# A minibinder against phycobiliprotein lyase

The target is a phycobiliprotein lyase from an unclassified Pseudanabaena.

Target sequence: MTSSSPVVQRSLLSLVQDFFQLSEGKWRSQRRYYTLKDGETQEVVSFLTVQFLAQGSAELIHLADLHELEDATIFTCGTLATWESNYIGPSPKQTTGSTVFGVCGAQLYRDRGFSTSKPVIAQFSMRDPKTMCLRTEYSGNLFEEELTLPIATQTSLRWVG

Starting binder: KRIRIVARRPSARVAVLRRLPDGSREPVAVERSGDGRSLTVDVDDDGDYIVVEQDAKEPFFFN

Modelled complex:
Amino acid sequence: MTSSSPVVQRSLLSLVQDFFQLSEGKWRSQRRYYTLKDGETQEVVSFLTVQFLAQGSAELIHLADLHELEDATIFTCGTLATWESNYIGPSPKQTTGSTVFGVCGAQLYRDRGFSTSKPVIAQFSMRDPKTMCLRTEYSGNLFEEELTLPIATQTSLRWVG
Amino acid sequence: KRIRIVARRPSARVAVLRRLPDGSREPVAVERSGDGRSLTVDVDDDGDYIVVEQDAKEPFFFN
């Protein structure tokens, strides 16, 4: 292709390992939820800790159990995100949670889906070393996401679906 | 019913969730504009939907 062709020769495993290693650290997330039915708005500020998971980690073993897999070593790496979310407004509250991702080939296994408690599997590809593209099917509907890591010198990056 | 949602901030990320009767949520398929600042979604009149707008400054998006 173009000047990015040498990157195409890297294995998918090498790219996803770098992606999860670059994402390791502490992060601050700000979200706004808007309920269409009644127009209610809620702001949430979350503090996340992201940890790289090597093959054979306890978290990946647990993930394999959730997916009823006998051999957890099929996950070549993964990531653990743990968060503390603070809901801002007249009735403030705090919640905590975590999720685990495990990589198997071009599939990303997760212990729960977005806002669900059920294990899910997404297909993924790497557009470049800092951009992961996910495709997940929910009840026959295709959901596509892009995860783009920011650069330390940049103040904003965009998630493109 | 078909609605259009426009991000309030230039770098905000937007997704739509449908809340199920058991309290869980699932993503809803959306059509995104080329610049990623707006999206179009088909909703049921009796459905319970949440629009999530996220600041794009974080490097990793938990779902």

All structures here were predicted, and every binding outcome was computed from their interfaces rather than measured.

## The binder's loops

Trial 1 changed R to Y at position 8 and A to V at position 56. According to the structural model, the pair decreased binding. Binder R8 had sat near target R32, so removing its positive charge might have relieved repulsion. However, neither new side chain found a steady partner, and the contacts did not explain the decline. The starting design remained the current lead.

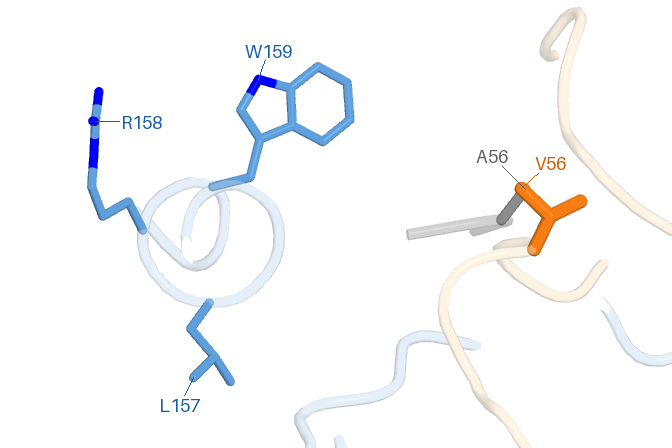
A to V at position 56 near target L157, R158 and W159, with the old side chain gray, the new one orange and target residues blue. These views use one predicted model apiece and draw its polar contacts as dashes; a bond that most other predictions lack is treated as absent in the text.

Trial 2 changed K to F at position 57 and F to L at position 60. The model suggested that affinity was higher than before. Binder K57 had only grazed target P150, whereas F57 lay against target W27, S29 and L48, a largely nonpolar patch suited to an aromatic ring. The binder shifted, and position 60 left the target's F19, F20 and F101 region to hydrogen-bond with the backbone of target K26. Neither substitution could be credited alone, and both entered the current lead.

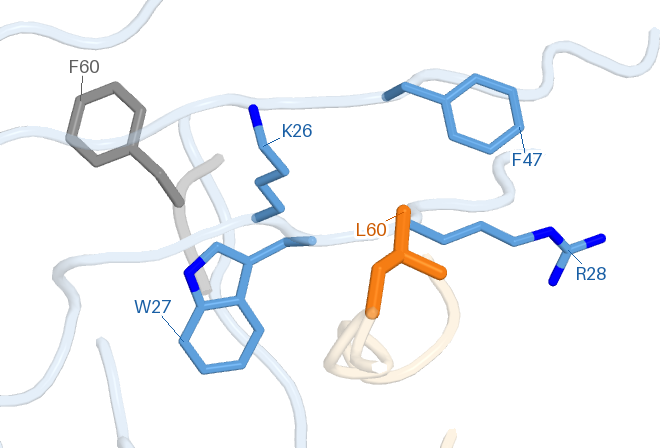
F to L at position 60 beside target K26, W27, R28 and F47, with the old binder overlaid on the new pose.

Trial 3 changed A to Q at position 56 and F to P at position 61. The resulting complex was predicted to hold together about as tightly as that of the current lead. Binder Q56 reached target P150, but position 61 had no lasting contact with either side chain, and binder P27 lost target Y138. Neither substitution was kept.

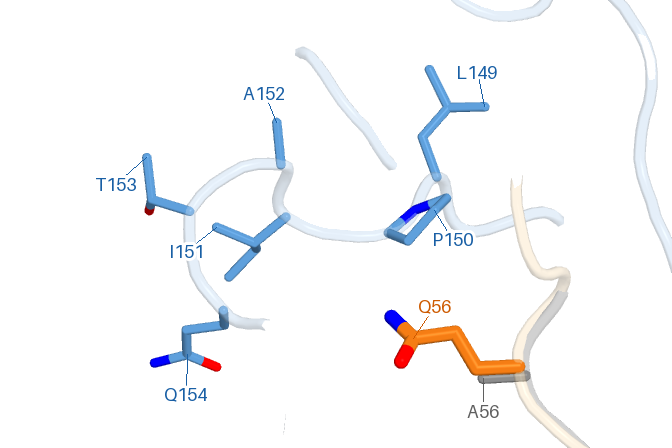
A to Q at position 56 beside target residues L149 through Q154.

Trial 4 changed E to D at position 58, and the computed verdict was essentially no change. Binder E58 had made a salt bridge and backbone pairing with target R28. In a shifted pose, the shorter D58 bridged to target R31 and hydrogen-bonded to target S29. One arginine partner seemed to have been traded for another, and the current lead stood.

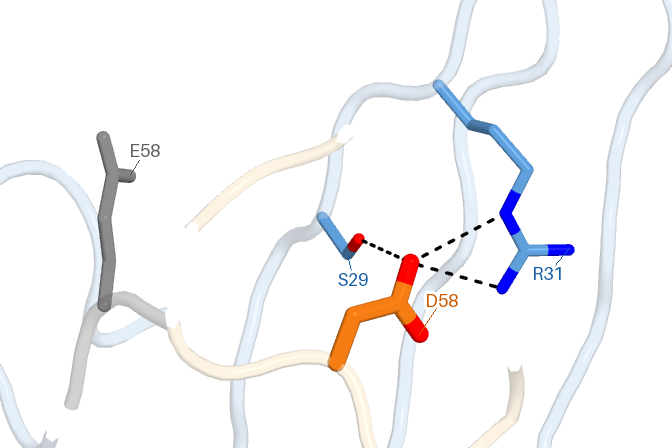
E to D at position 58 near target S29 and R31, with the old binder overlaid on the new pose.

Trial 5 combined E to D at position 58 with F to P at position 61. Against the target, this variant was predicted to perform better than the current lead. Binder D58 again engaged target S29 and R31, but now P61 settled against target W83, R112 and F114. The backbones of binder L60 and P61 hydrogen-bonded to target R31, and L60 met target L48.

Proline restricts the backbone and stacks well on aromatic rings. Since D58 alone had made little difference and P61 had found no partner in trial 3, the two probably cooperated to seat the loop. Both were carried forward.

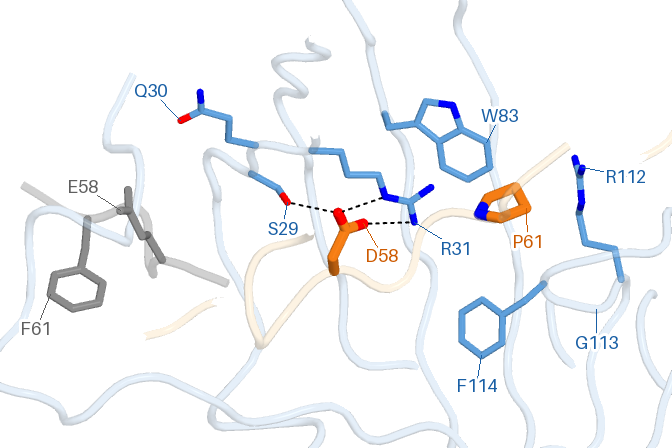
E to D at position 58 and F to P at position 61 near target S29, R31, W83, R112 and F114, with the old binder overlaid on the new pose.

## The pairing strand and neighboring loops

Trial 6 changed E to Y at position 53, in the binder strand that paired with the target's sheet. With this substitution, the binder was expected to grip more loosely than the current lead. Y53 kept the backbone bond to target R32 and rested against that residue. But the pose shifted, and binder D58 lost its polar links to target S29 and R31. The local gain apparently cost more in the loop, and the substitution was dropped.

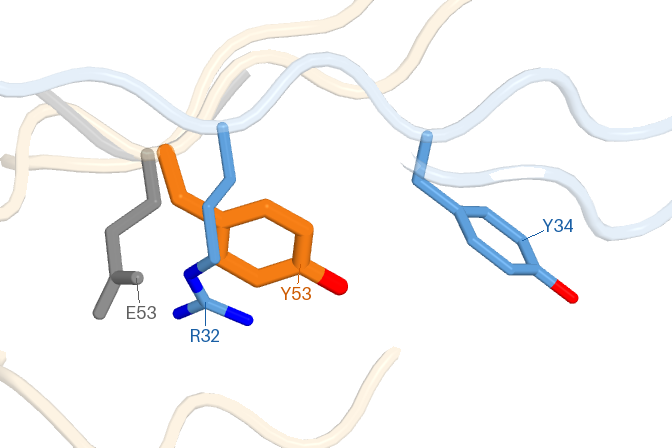
E to Y at position 53 beside target R32 and Y34.

Trial 7 changed D to L at position 48 and D to K at position 58. According to the structural model, these substitutions decreased binding. Binder D48 had touched target K37, while L48 found no partner. Binder K58 gave up target S29 and R31 for backbone pairing with target R28, in a different pose. Both substitutions removed an acid beside a positive target residue, so either could have contributed, and neither was kept.

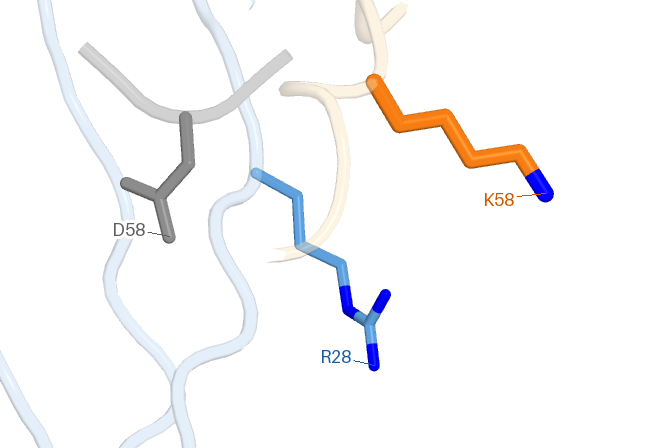
D to K at position 58 near target R28, with the old binder overlaid on the new pose.

Trial 8 changed R to V at position 9 and Q to D at position 54. The model suggested that affinity ended far lower than before. Binder V9 lost the faint contact R9 had made with target Q30. Binder Q54 had leaned on target R31, and D54 added a salt bridge to it. Yet the pose moved, breaking the hydrogen bonds from binder D58 to target S29 and from binder L60 to target R31. The extra acid may have competed with the loop for that arginine. The current lead stayed.

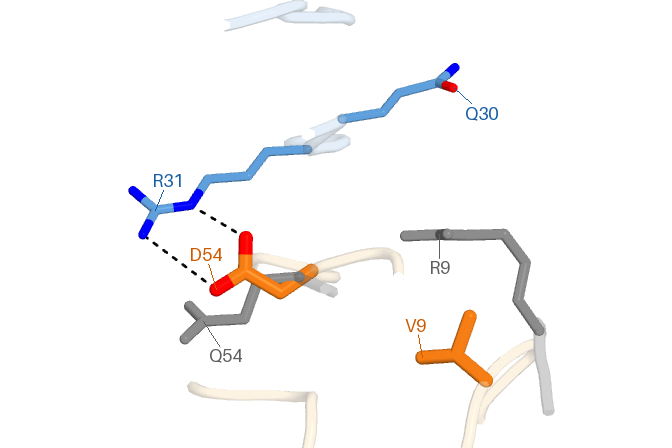
Q to D at position 54 and R to V at position 9 near target Q30 and R31.

Trial 9 changed E to D at position 53 and F to Y at position 57. This complex was predicted to be far weaker than that of the current lead. Binder D53 preserved the backbone bond to target R32. Binder F57 had nestled among target S23, W27 and L149 and paired with the backbone of target T148, but Y57 touched only target P150. Its hydroxyl may have been hard to bury there, although aspartate also suits strands poorly. Both were discarded.

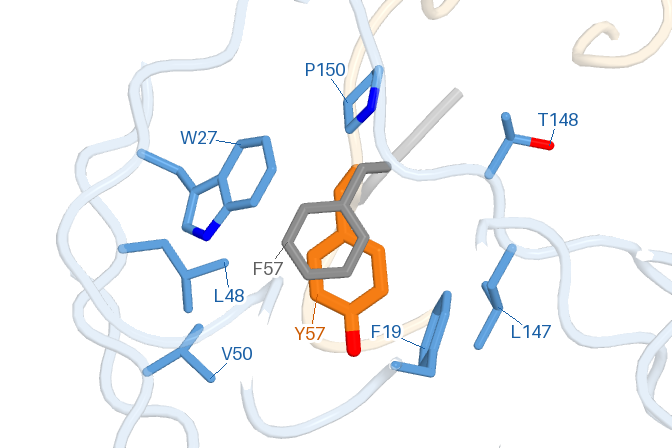
F to Y at position 57 with target F19, W27, L48, V50, L147, T148 and P150.

Trial 10 changed V to I at position 51 and Q to E at position 54. The computed verdict was a large impairment. Binder I51 still paired with target Y34, but its side chain lay on Y34 instead of target L36. Binder E54 formed a salt bridge with target R31, while the pose shifted and binder F57 lost target L149. This echoed trial 8 and cast suspicion on acids at position 54, though neither was tested alone. The current lead was unchanged.

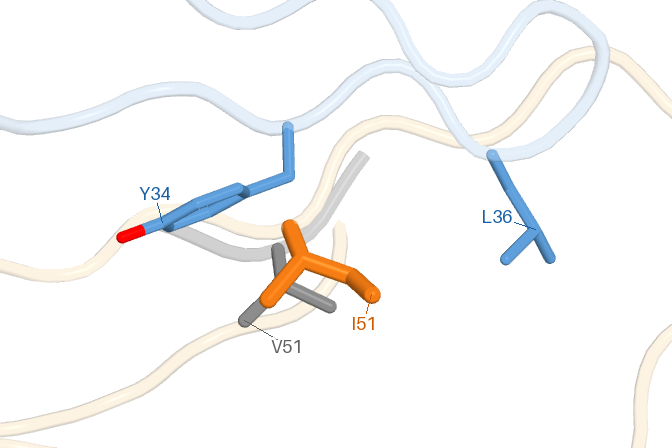
V to I at position 51 beside target Y34 and L36.

## The flank near target F143 and the loops

Trial 11 changed A to V at position 15, in the binder's second strand. This variant was predicted to perform better against the target than the current lead. A15 had made no steady contact, whereas V15 reached target F143, which binder P27 also touched. Valine favors strands, and its extra methyl groups plausibly extended this hydrophobic patch. The substitution joined the current lead.

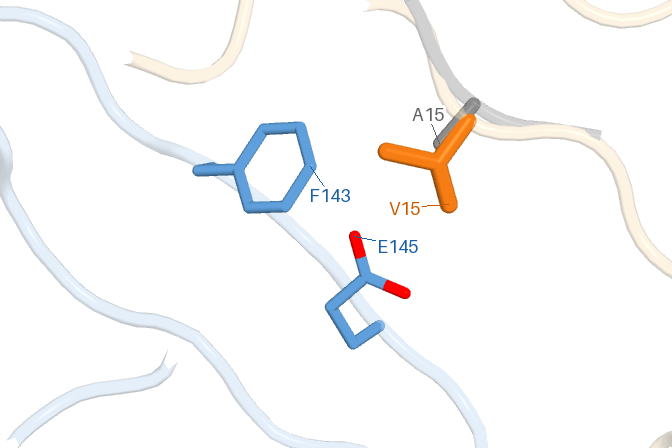
A to V at position 15 beside target F143 and E145.

Trial 12 changed L to F at position 60 and P to F at position 61, restoring both starting residues. With these in place, the modelled grip was far looser than that of the current lead. Binder F60 still touched target L48 and W83, but F61 lost target W83 and R112, and both positions lost their backbone hydrogen bonds to target R31. Loop shape seemed to matter more than hydrophobic bulk, and L60 and P61 stayed.

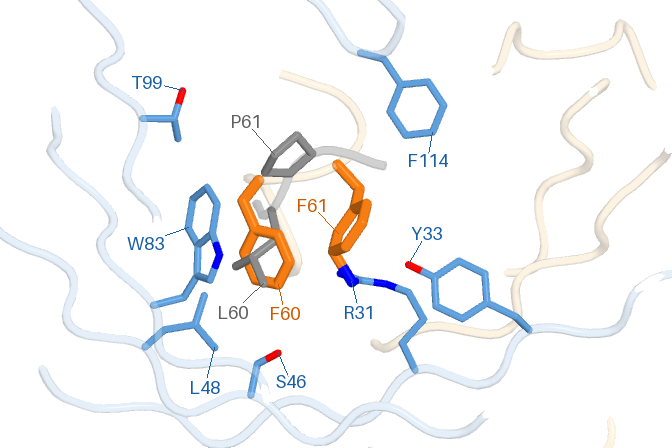
L to F at position 60 and P to F at position 61 near target R31, L48, W83 and F114.

Trial 13 changed R to W at position 9. According to the structural model, this decreased binding. Binder R9 had only brushed target Q30, and W9 found no stable partner. Elsewhere, binder R13 lost target E146 and binder P27 lost target S115, for reasons the local contacts did not reveal. R9 was retained.

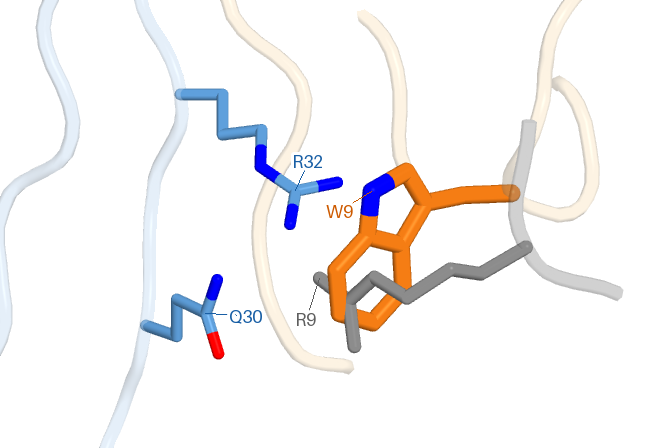
R to W at position 9 near target Q30 and R32.

Trial 14 changed P to F at position 27 and E to V at position 53. The model suggested that affinity fell far below that of the current lead. Binder F27 kept target Y138 and F143 and exchanged target S115 for F114, while binder V53 kept its backbone bond to target R32. The overall pose was different, however. The larger ring may have displaced the binder, or losing the acid near R32 may have mattered. Neither substitution was kept.

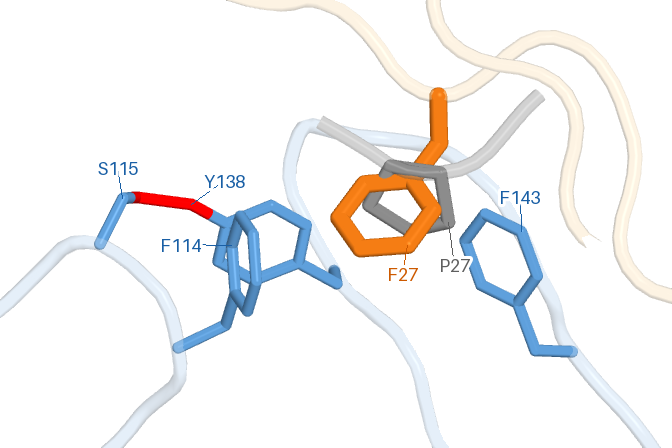
P to F at position 27 beside target F114, S115, Y138 and F143.

## The pairing strand and the C-terminal loop

Trial 15 changed V to S at position 51 and V to D at position 52. The complex was predicted to be far weaker than that of the current lead, and the binder could not be placed reliably. Binder V51 had covered target Y34 and L36, and binder V52 had covered target R31 and Y33. The polar replacements probably removed both nonpolar packing and strand preference, so the valines stayed.

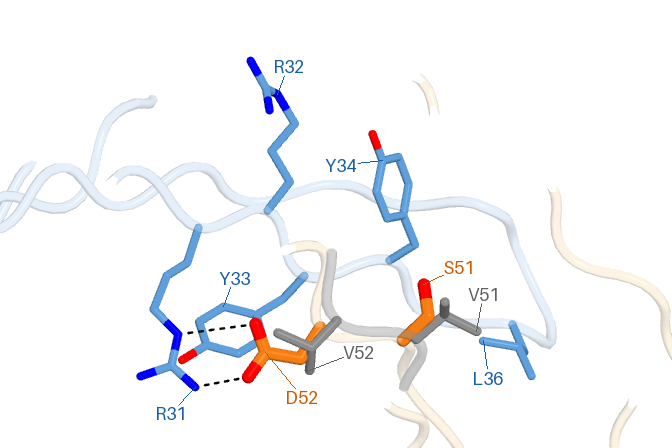
V to S at position 51 and V to D at position 52 with target R31, R32, Y33, Y34 and L36.

Trial 16 changed E to L at position 26 and L to E at position 60. The computed verdict was no real change. Position 26 only skimmed the target, near S115, before and after. Binder E60 lost target L48 but hydrogen-bonded to target S46 and S85, while keeping contact with target W83 and its backbone bond to target R31. The serine hydroxyls apparently let this site accommodate an acid. The current lead was retained.

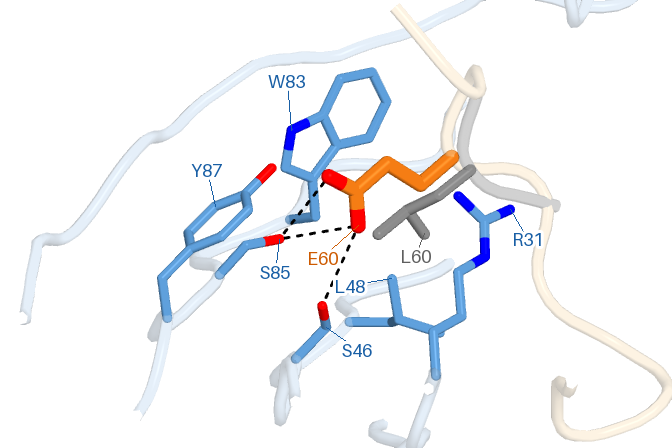
L to E at position 60 among target R31, S46, L48, W83, S85 and Y87.

Trial 17 changed Y to W at position 49 and D to E at position 55. Against the target, this variant was predicted to perform far worse than the current lead. Binder W49 kept its packing and backbone pairing with target L36. Binder E55 still paired with target Q30 but lost the additional hydrogen bond D55 had made to that backbone. The binder shifted, and its V15 lost target F143. Either larger side chain could have disturbed the fit, and both were rejected.

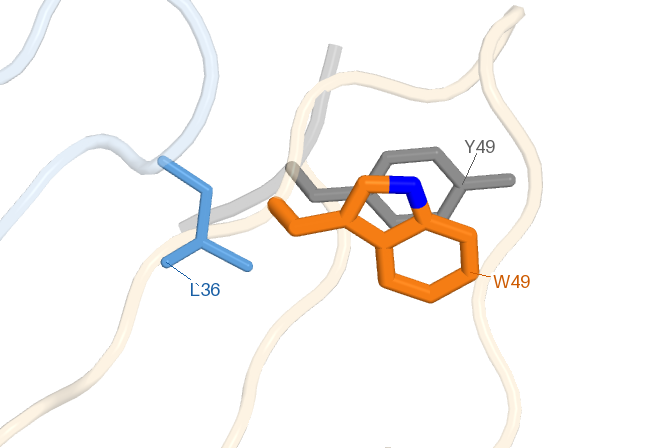
Y to W at position 49 beside target L36.

## The whole interface

The best design came from trial 11 and carried V15, F57, D58, L60 and P61. Its interface was modelled with confidence, and its predicted binding was far better than that of the starting design.

Final binder: KRIRIVARRPSARVVVLRRLPDGSREPVAVERSGDGRSLTVDVDDDGDYIVVEQDAFDPLPFN

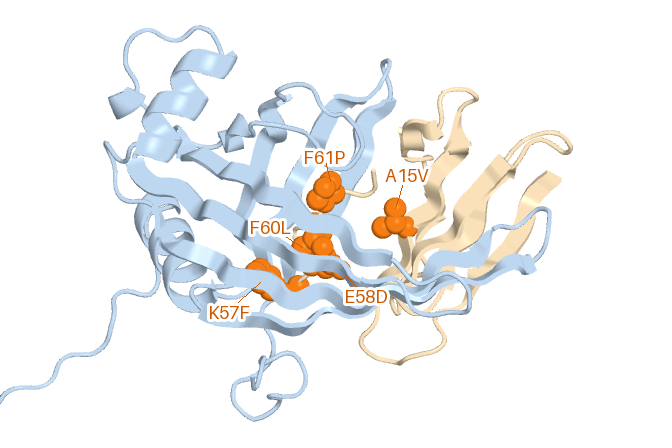
The final complex, with the target pale blue, the binder pale orange and side chains that differ from the start as orange spheres.

The predictions favored a binder strand, positions 49 to 55, paired along target Q30 to L36, with Y49, nonpolar V51 and V52, neutral Q54, and the acids E53 and D55. In the following loop, they favored phenylalanine at 57 against target W27 and L149, aspartate at 58 beside target S29 and R31, and proline at 61 against target W83 and F114. Position 60 accepted leucine or glutamate, each with its backbone bonded to target R31. On the flank, compact V15 and P27 covered target F143.

The predictions disfavored variants with polar residues at binder positions 51 and 52, an acid at 54, tyrosine at 53 or 57, lysine at 58, or larger rings at 9, 27, 49 or the 60–61 pair. Most of these were tested in pairs, so individual blame remained uncertain. Across the trials, the predictions favored keeping the strand and loop seated over adding a contact that displaced them.